# Side-chain changes in a minibinder against the Era G domain

The target was the Era-type G domain of the GTPase Era from Coxiella burnetii.

Target sequence: YCGYAAIIGRPNVGKSTLLNQLLGQKISITSRKPQTTRYQILGVKTFKDIQVIYVDTPGLHASTERTINRYMNRTARGALRDVDAIVFVIEPHWESQDAWVLDNLKEIETPVFLVINKVDKIKNRAELLPLIEKVSSLYAFQKITPLSAKTGDQVGTLEQAVHQLMPE

Starting minibinder sequence: DKLIKKLKKIIRLVKKILKELFKQLKKKQKKGGDNDDIVYQIIVFLQILTKLKRVLYRQRLTRRSSRRRRRRRRRRRIA

In silico complex, binder last:
């Protein structure tokens, strides 16, 4: 089993920290799937007979350059159609830039996992419940996983869910 | 339709479970204890409920489309 997973989200939501947690458990340097021009390989994780190739989609970021932003958004949406899973990372609140990222997913059928990162900073976990109700009404996510990339809490739950979508 | 009836039954059961979990959450919040386990259980059942409602909505749309087709055929035969 081998597949691609894109990690997306606005700046400073902890994408790099999450990736390090995912890759730090077991890392294979070798990938057999060819890299396309639409995305860059960030790392490969191998677990038994499952490989997950984590990729970046550099064109899915907001820009002040409107012409470049339109071209990059088209390329990024193409890359998101080609991956097997999308990992959309947010903080324990919903911001306008999160809504902008979500708008770019609405025409794409690739399964999207929503990750609510930084839950280690929340004193009362019940604060997550209004957010989960809100985001559940916005999009049909494959799964919503509150976790802490910093501590590793619930990262394994996300990884298991991603493994189930990896093709042979 | 048996499928729609079964889906509505399961949805009512999940709503009942969520109601009990929210009751337990309020009790534990008043005592100031750790409520992480109850919150994560609520999150699991909320996601199940959302998926069930989506499946039910799809089934009702299919049924509405079929009824609309039948009503158009009946109007053509009368005319």
């Amino acid at each position: 089993y081998c597949g691609y997973a894109a990690i997306i989200g606005r700046p400073n939501v902890g994408k790099s920290t999450l990736l390090n947690q995912l890759l730090g458990q077991k890392i294979s340097i070798t990938s057999r799937k060819p890299q396309t021009t639409r995305y860059q390989i960030l790392g490969v994780k191998t677990f038994k007979d499952i490989q997950v190739i984590y990729v970046d989609t550099p064109g899915l970021h907001a820009s002040t350059e409107r012409t470049i932003n339109r071209y990059m958004n088209r390329t990024a949406r193409g890359a998101l159609r080609d991956v097997d899973a999308i990992v959309f990372v947010i903080e324990p609140h919903w911001e306008s830039q999160d809504a902008w990222v979500l708008d770019n997913l609405k025409e794409i059928e690739t399964p999207v996992f929503l990750v609510i990162n930084k839950v280690d900073k929340i004193k009362n976990r019940a604060e997550l419940l209004p957010l989960i109700e809100k985001v559940s009404s916005l999009y049909a996510f494959q799964k919503i996983t509150p976790l802490s990339a910093k501590t590793g809490d619930q990262v394994g739950t996300l990884e298991q869910a991603v493994h189930q979508l990896m093709p042979e | 339709d048996k499928l729609i009836k079964k889906l509505k039954k399961i949805i009512r059961l999940v709503k009942k479970i969520l109601k009990e979990l929210f009751k337990q959450l309020k009790k534990k919040q008043k005592k100031g204890g750790d409520n992480d386990d109850i919150v994560y259980q609520i999150i699991v059942f909320l996601q199940i409920l959302t998926k069930l409602k989506r499946v039910l909505y799809r089934q009702r749309l299919t049924r509405r489309s079929s009824r609309r087709r039948r009503r158009r055929r009946r109007r053509r035969r009368i005319a």

All structures and effects on binding described here were computed from predicted models of the interface, and none was measured.

## The binder's second helix and target L129

The first variant combined Y40P+I42V in the binder's second helix, where Y40 had rested against target P146 and I42 against target L129. The pair was expected to hurt binding severely relative to the starting design. No reliable placement on the target emerged. Proline lacks a backbone amide hydrogen and may have disrupted the helix, although the loss of a methyl group at position 42 could also have contributed.

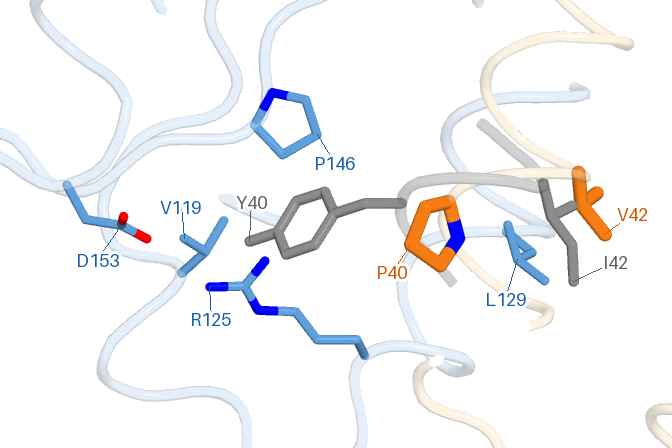
Y40P+I42V is shown near target R125, L129 and P146, with old side chains in gray, new ones in orange and target residues in blue. In every panel, a dashed line is a polar contact in that particular model; the text goes by what most predictions agree on, which may be fewer bonds.

I42G+T50V altered the same isoleucine and a threonine that only grazed target S136. These changes were also expected to hurt, and the model could not settle on a bound arrangement. Glycine removes the side chain that covered target L129 and favors helices poorly, while valine lacks threonine's hydroxyl, so either could have been responsible.

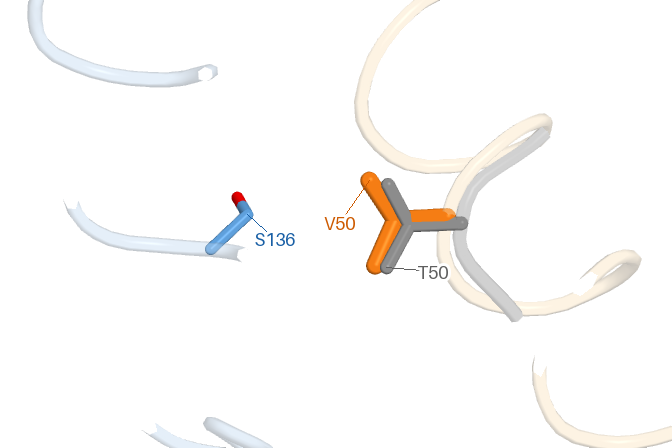
T50V is shown beside target S136.

In I43R+R54K, the replaced isoleucine had sat among target L128, L129, I132 and P146, and the arginine had leaned on target A140. A large loss of binding was predicted, with no dependable docking. Placing a charge in such a nonpolar patch seemed a likelier cause than exchanging one basic residue for another.

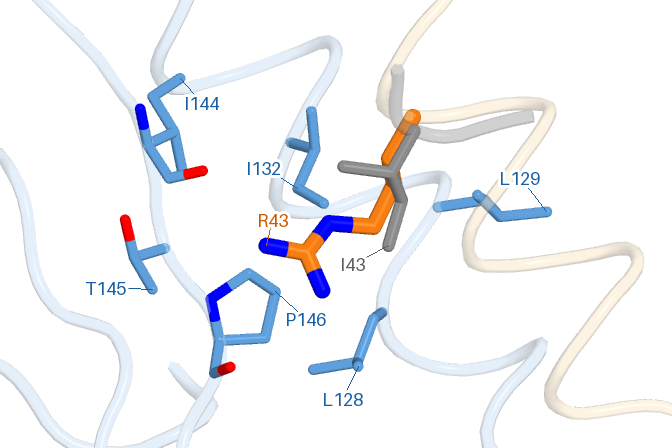
I43R is shown among target L128, L129, I132, I144 and P146, with the variant overlaid on the earlier design's pose.

I42K+T50G returned to the binder residues facing target L129 and S136. The expected harm was again large, and the binder's position was uncertain. Lysine may have been a poor partner for the target leucine, and glycine may have loosened the helix. The starting design remained the best design so far.

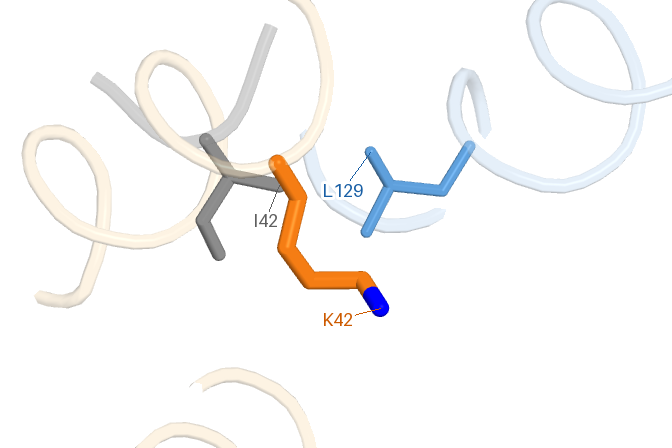
I42K is shown next to target L129.

## Between the target's helix and strand

G33K+L46Y changed a binder loop glycine that had no lasting target contact and a second-helix leucine that just reached target L129 and E133. Together they were expected to help, and the variant became the best design so far. Y46 lay against target I132 and E133, whereas K33 still found no regular partner. The larger ring probably covered more of the target helix, although neither change was tested alone.

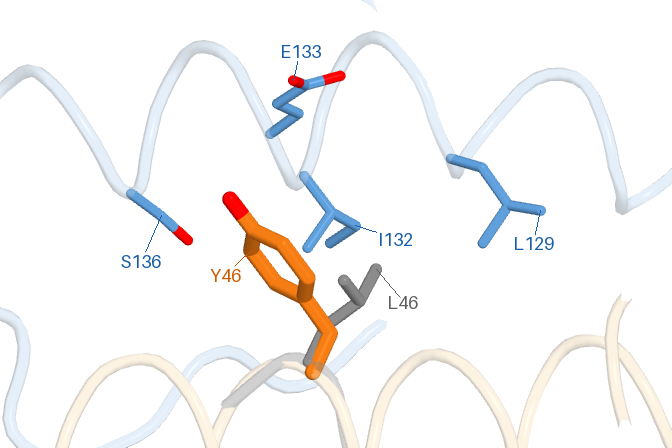
L46Y is shown with target L129, I132, E133 and S136.

Q47V replaced a second-helix glutamine that had touched I144, on a target strand, and hydrogen-bonded to its backbone. This change was expected to help and was carried forward with G33K+L46Y. V47 gave up the hydrogen bond but stayed against target I144. Binder I43 moved from target L128 and L129 toward I144 and P146, binder Y46 lost target I132, and binder T50 gained a hydrogen bond to the backbone of target S136. A compact nonpolar side chain apparently allowed the helix to seat more favorably.

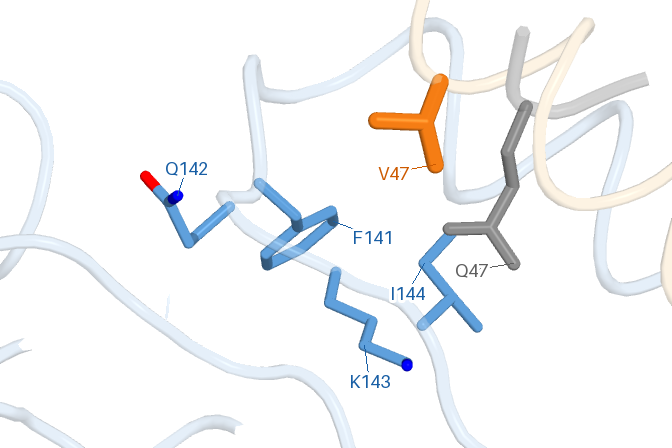
Q47V is shown alongside target F141, Q142, K143 and I144.

T50L changed the threonine that now made that hydrogen bond and also contacted target S136 and A140. Compared with the best design so far, it was expected to hurt. Leucine only brushed target S136, and binder R54 lost a hydrogen bond to the backbone of target L138. New contacts elsewhere, including a salt bridge from binder D36 to target R125, did not compensate. The site seemed to suit a small side chain with a hydroxyl.

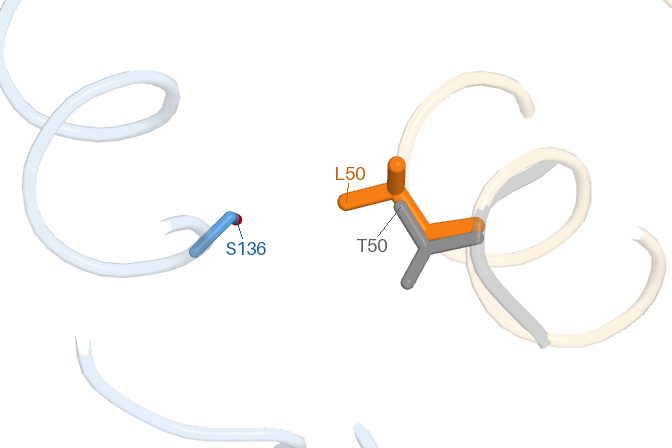
T50L is shown near target S136, with the old binder overlaid on the new pose.

Y40H+V47S replaced the valine against target I144 and the tyrosine, which by then hydrogen-bonded to target R125 and contacted target P146 and Q154. Predicted binding fell sharply, and no trustworthy complex was obtained. Serine would offer target I144 little nonpolar surface, but the histidine's share of the loss could not be separated.

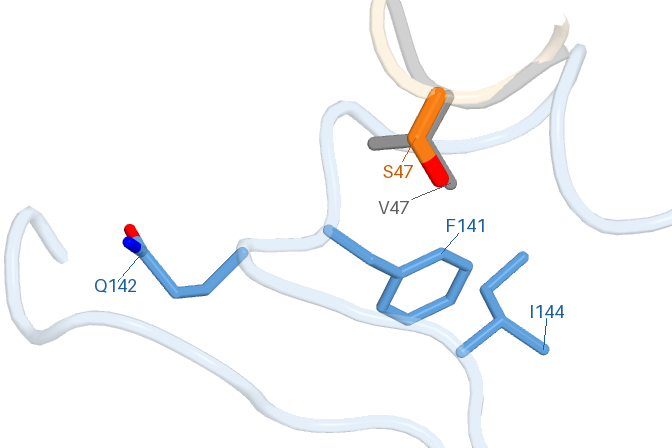
V47S is shown near target F141, Q142 and I144, with the variant overlaid on the earlier design's pose.

## Nonpolar contacts from both binder helices

I42F+I43L exchanged two neighboring isoleucines, the first against target L129 and the second against target I132, I144 and P146. The combination was expected to hurt greatly. Although both new residues were hydrophobic, the model found no convincing way to dock the binder, suggesting that size or branching mattered at one or both sites.

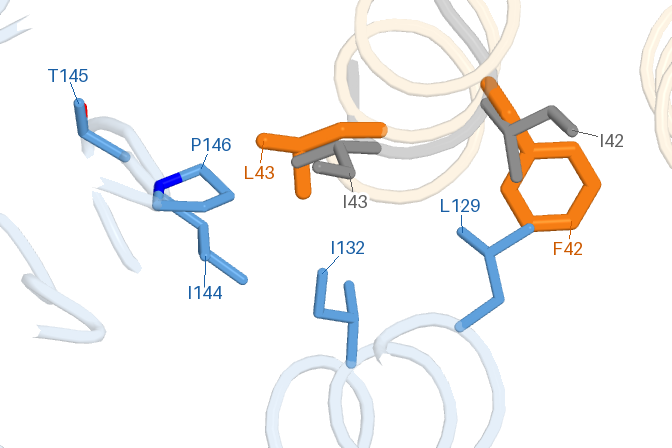
I42F+I43L is shown with target L129, I132, I144 and P146, the variant being overlaid on the earlier design's pose.

L25Q+I42V altered a first-helix leucine that touched target A126, together with the isoleucine on target L129. Here too, a large drop in binding was expected. Yet Q25 contacted target A126 and L129, V42 kept L129, and binder R54 came against target A140. These contacts did not explain the loss, though a polar amide and a shorter side chain may have covered the nonpolar surface less well.

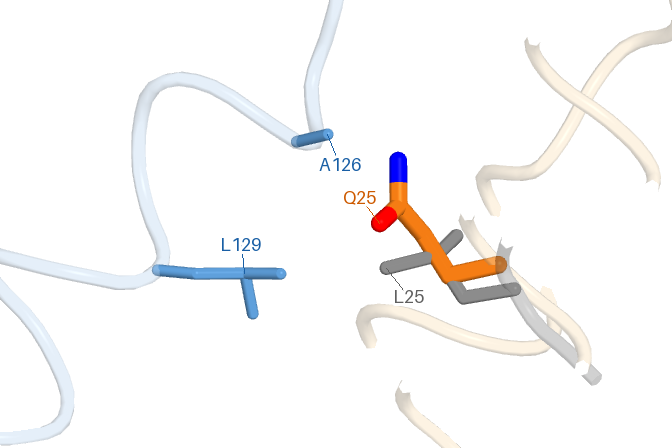
L25Q is shown beside target A126 and L129.

V47A+K53R shortened the residue on target I144 and replaced a second-helix lysine with no consistent target contact. The variant was expected to hurt binding. A47 only skimmed target S136, F141 and I144, and R53 remained unengaged. Alanine was probably too small to fill the space that valine had occupied.

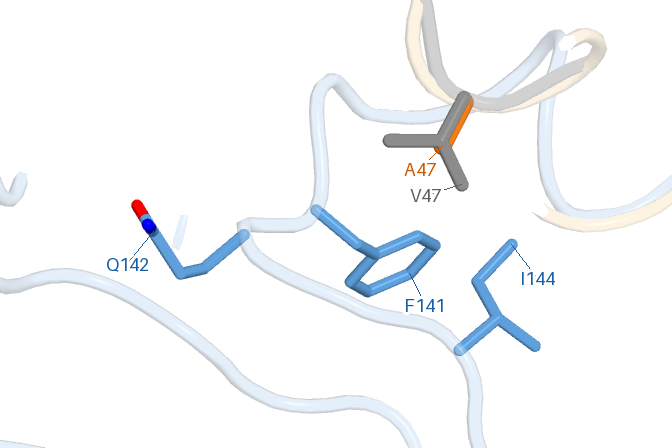
V47A is shown with target F141, Q142 and I144.

## The ends of the interface, near target R125 and A140

Y40L+K51E changed the tyrosine beside target R125, P146 and Q154, and a second-helix lysine that lightly touched the target loop at A140, F141 and Q142. Severe harm was predicted, and the binder had no well-defined position. Leucine could not retain the hydrogen bond to target R125, and glutamate could not donate one to the loop backbone, so either might have mattered.

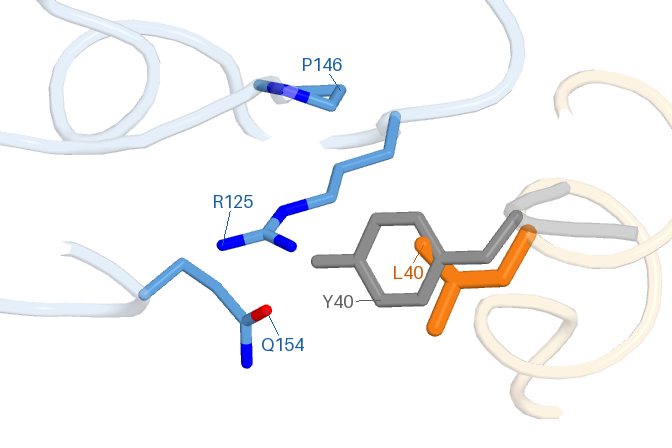
Y40L is shown near target R125, P146 and Q154.

F22Y+Y40D replaced the same tyrosine and a first-helix phenylalanine lying on target L129. The pair was expected to help and joined the earlier retained changes in the best design so far. Y22 stayed on target L129, while D40 formed a salt bridge with target R125 in place of the tyrosine's contacts. Binder R54 lost its hydrogen bond to the backbone of target L138. Charge pairing was a plausible source of the gain, but F22Y may have shared in it.

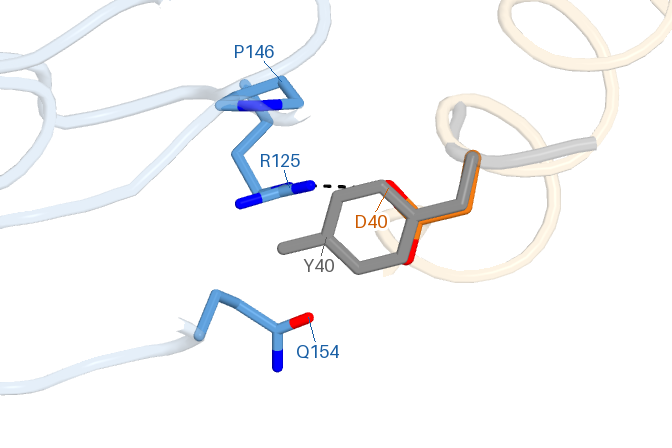
Y40D is shown with target R125, P146 and Q154.

## The center and edge of the binder's second helix

I43F enlarged the residue seated against target I132, I144 and P146. On its own, it was expected to hurt badly. The binder shifted, and F43 lay against target R125, L128, L129 and I132. Binder Y46 and T50 gained contacts, but binder L25, D36 and V47 lost theirs with target A126, R125 and I144, respectively. The ring was probably too bulky for the original arrangement.

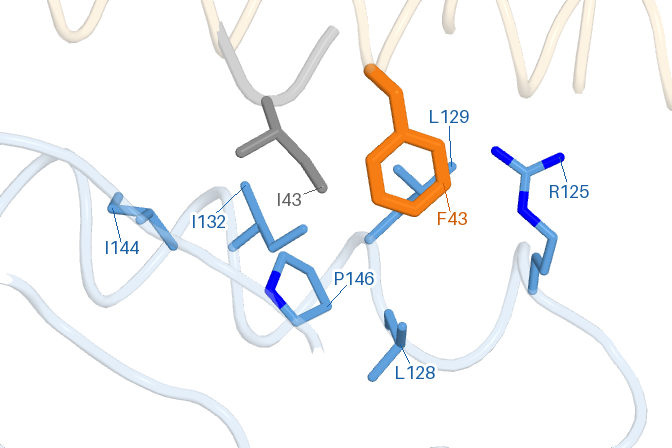
I43F is shown among target R125, L128, L129, I132, I144 and P146.

R54Q+L61A changed an arginine in marginal contact with target A140 and a leucine with no persistent target partner. Binding was expected to be essentially unchanged, and the changes were not retained. Q54 likewise grazed target A140 and A61 stayed clear, consistent with both positions being peripheral.

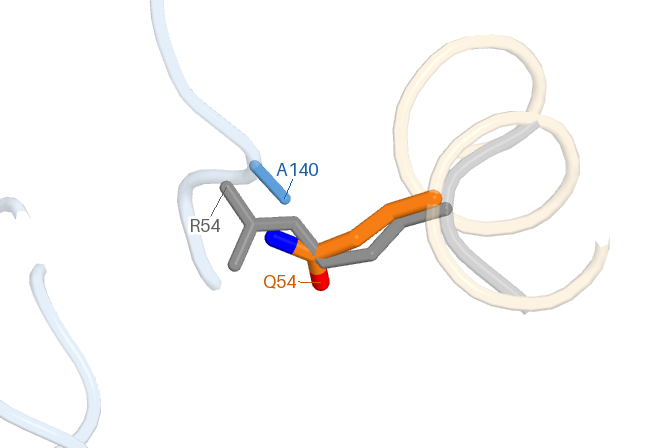
R54Q is shown next to target A140.

## The resulting design and the target's preferences

The best design overall carried F22Y+G33K+Y40D+L46Y+Q47V. Its interface was modelled with confidence, and it was expected to bind far better than the starting design.

Final sequence: DKLIKKLKKIIRLVKKILKELYKQLKKKQKKGKDNDDIVDQIIVFYVILTKLKRVLYRQRLTRRSSRRRRRRRRRRRIA

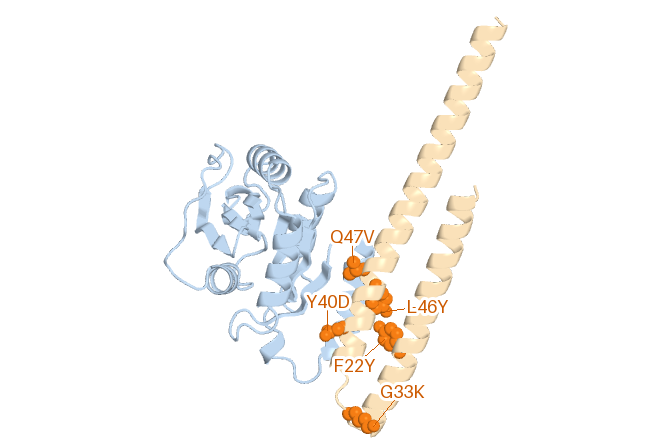
The whole final complex is shown with the target in pale blue, the binder in pale orange and side chains that differ from the start as orange spheres.

The predictions favored a closely fitted nonpolar center, with binder I43 against target I132, I144 and P146, and binder V47 against target I144. Binder Y22, L25, V39 and I42 covered target A126 and L129, and the aromatic Y46 lay on target E133. At the margins, they favored acidic D40 paired with target R125, beside binder D36, and the hydroxyl of T50 at the backbone of target S136. Binder K51 hydrogen-bonded to the backbone of target Q142.

The clearest changes to avoid were phenylalanine at binder position 43 and leucine at 50, each tested alone. Paired changes also argued, less directly, against charge at 42 or 43, any other tested replacement of I42, alanine or serine at 47, glutamine at 25, glutamate at 51, and proline or glycine within the contacting helix.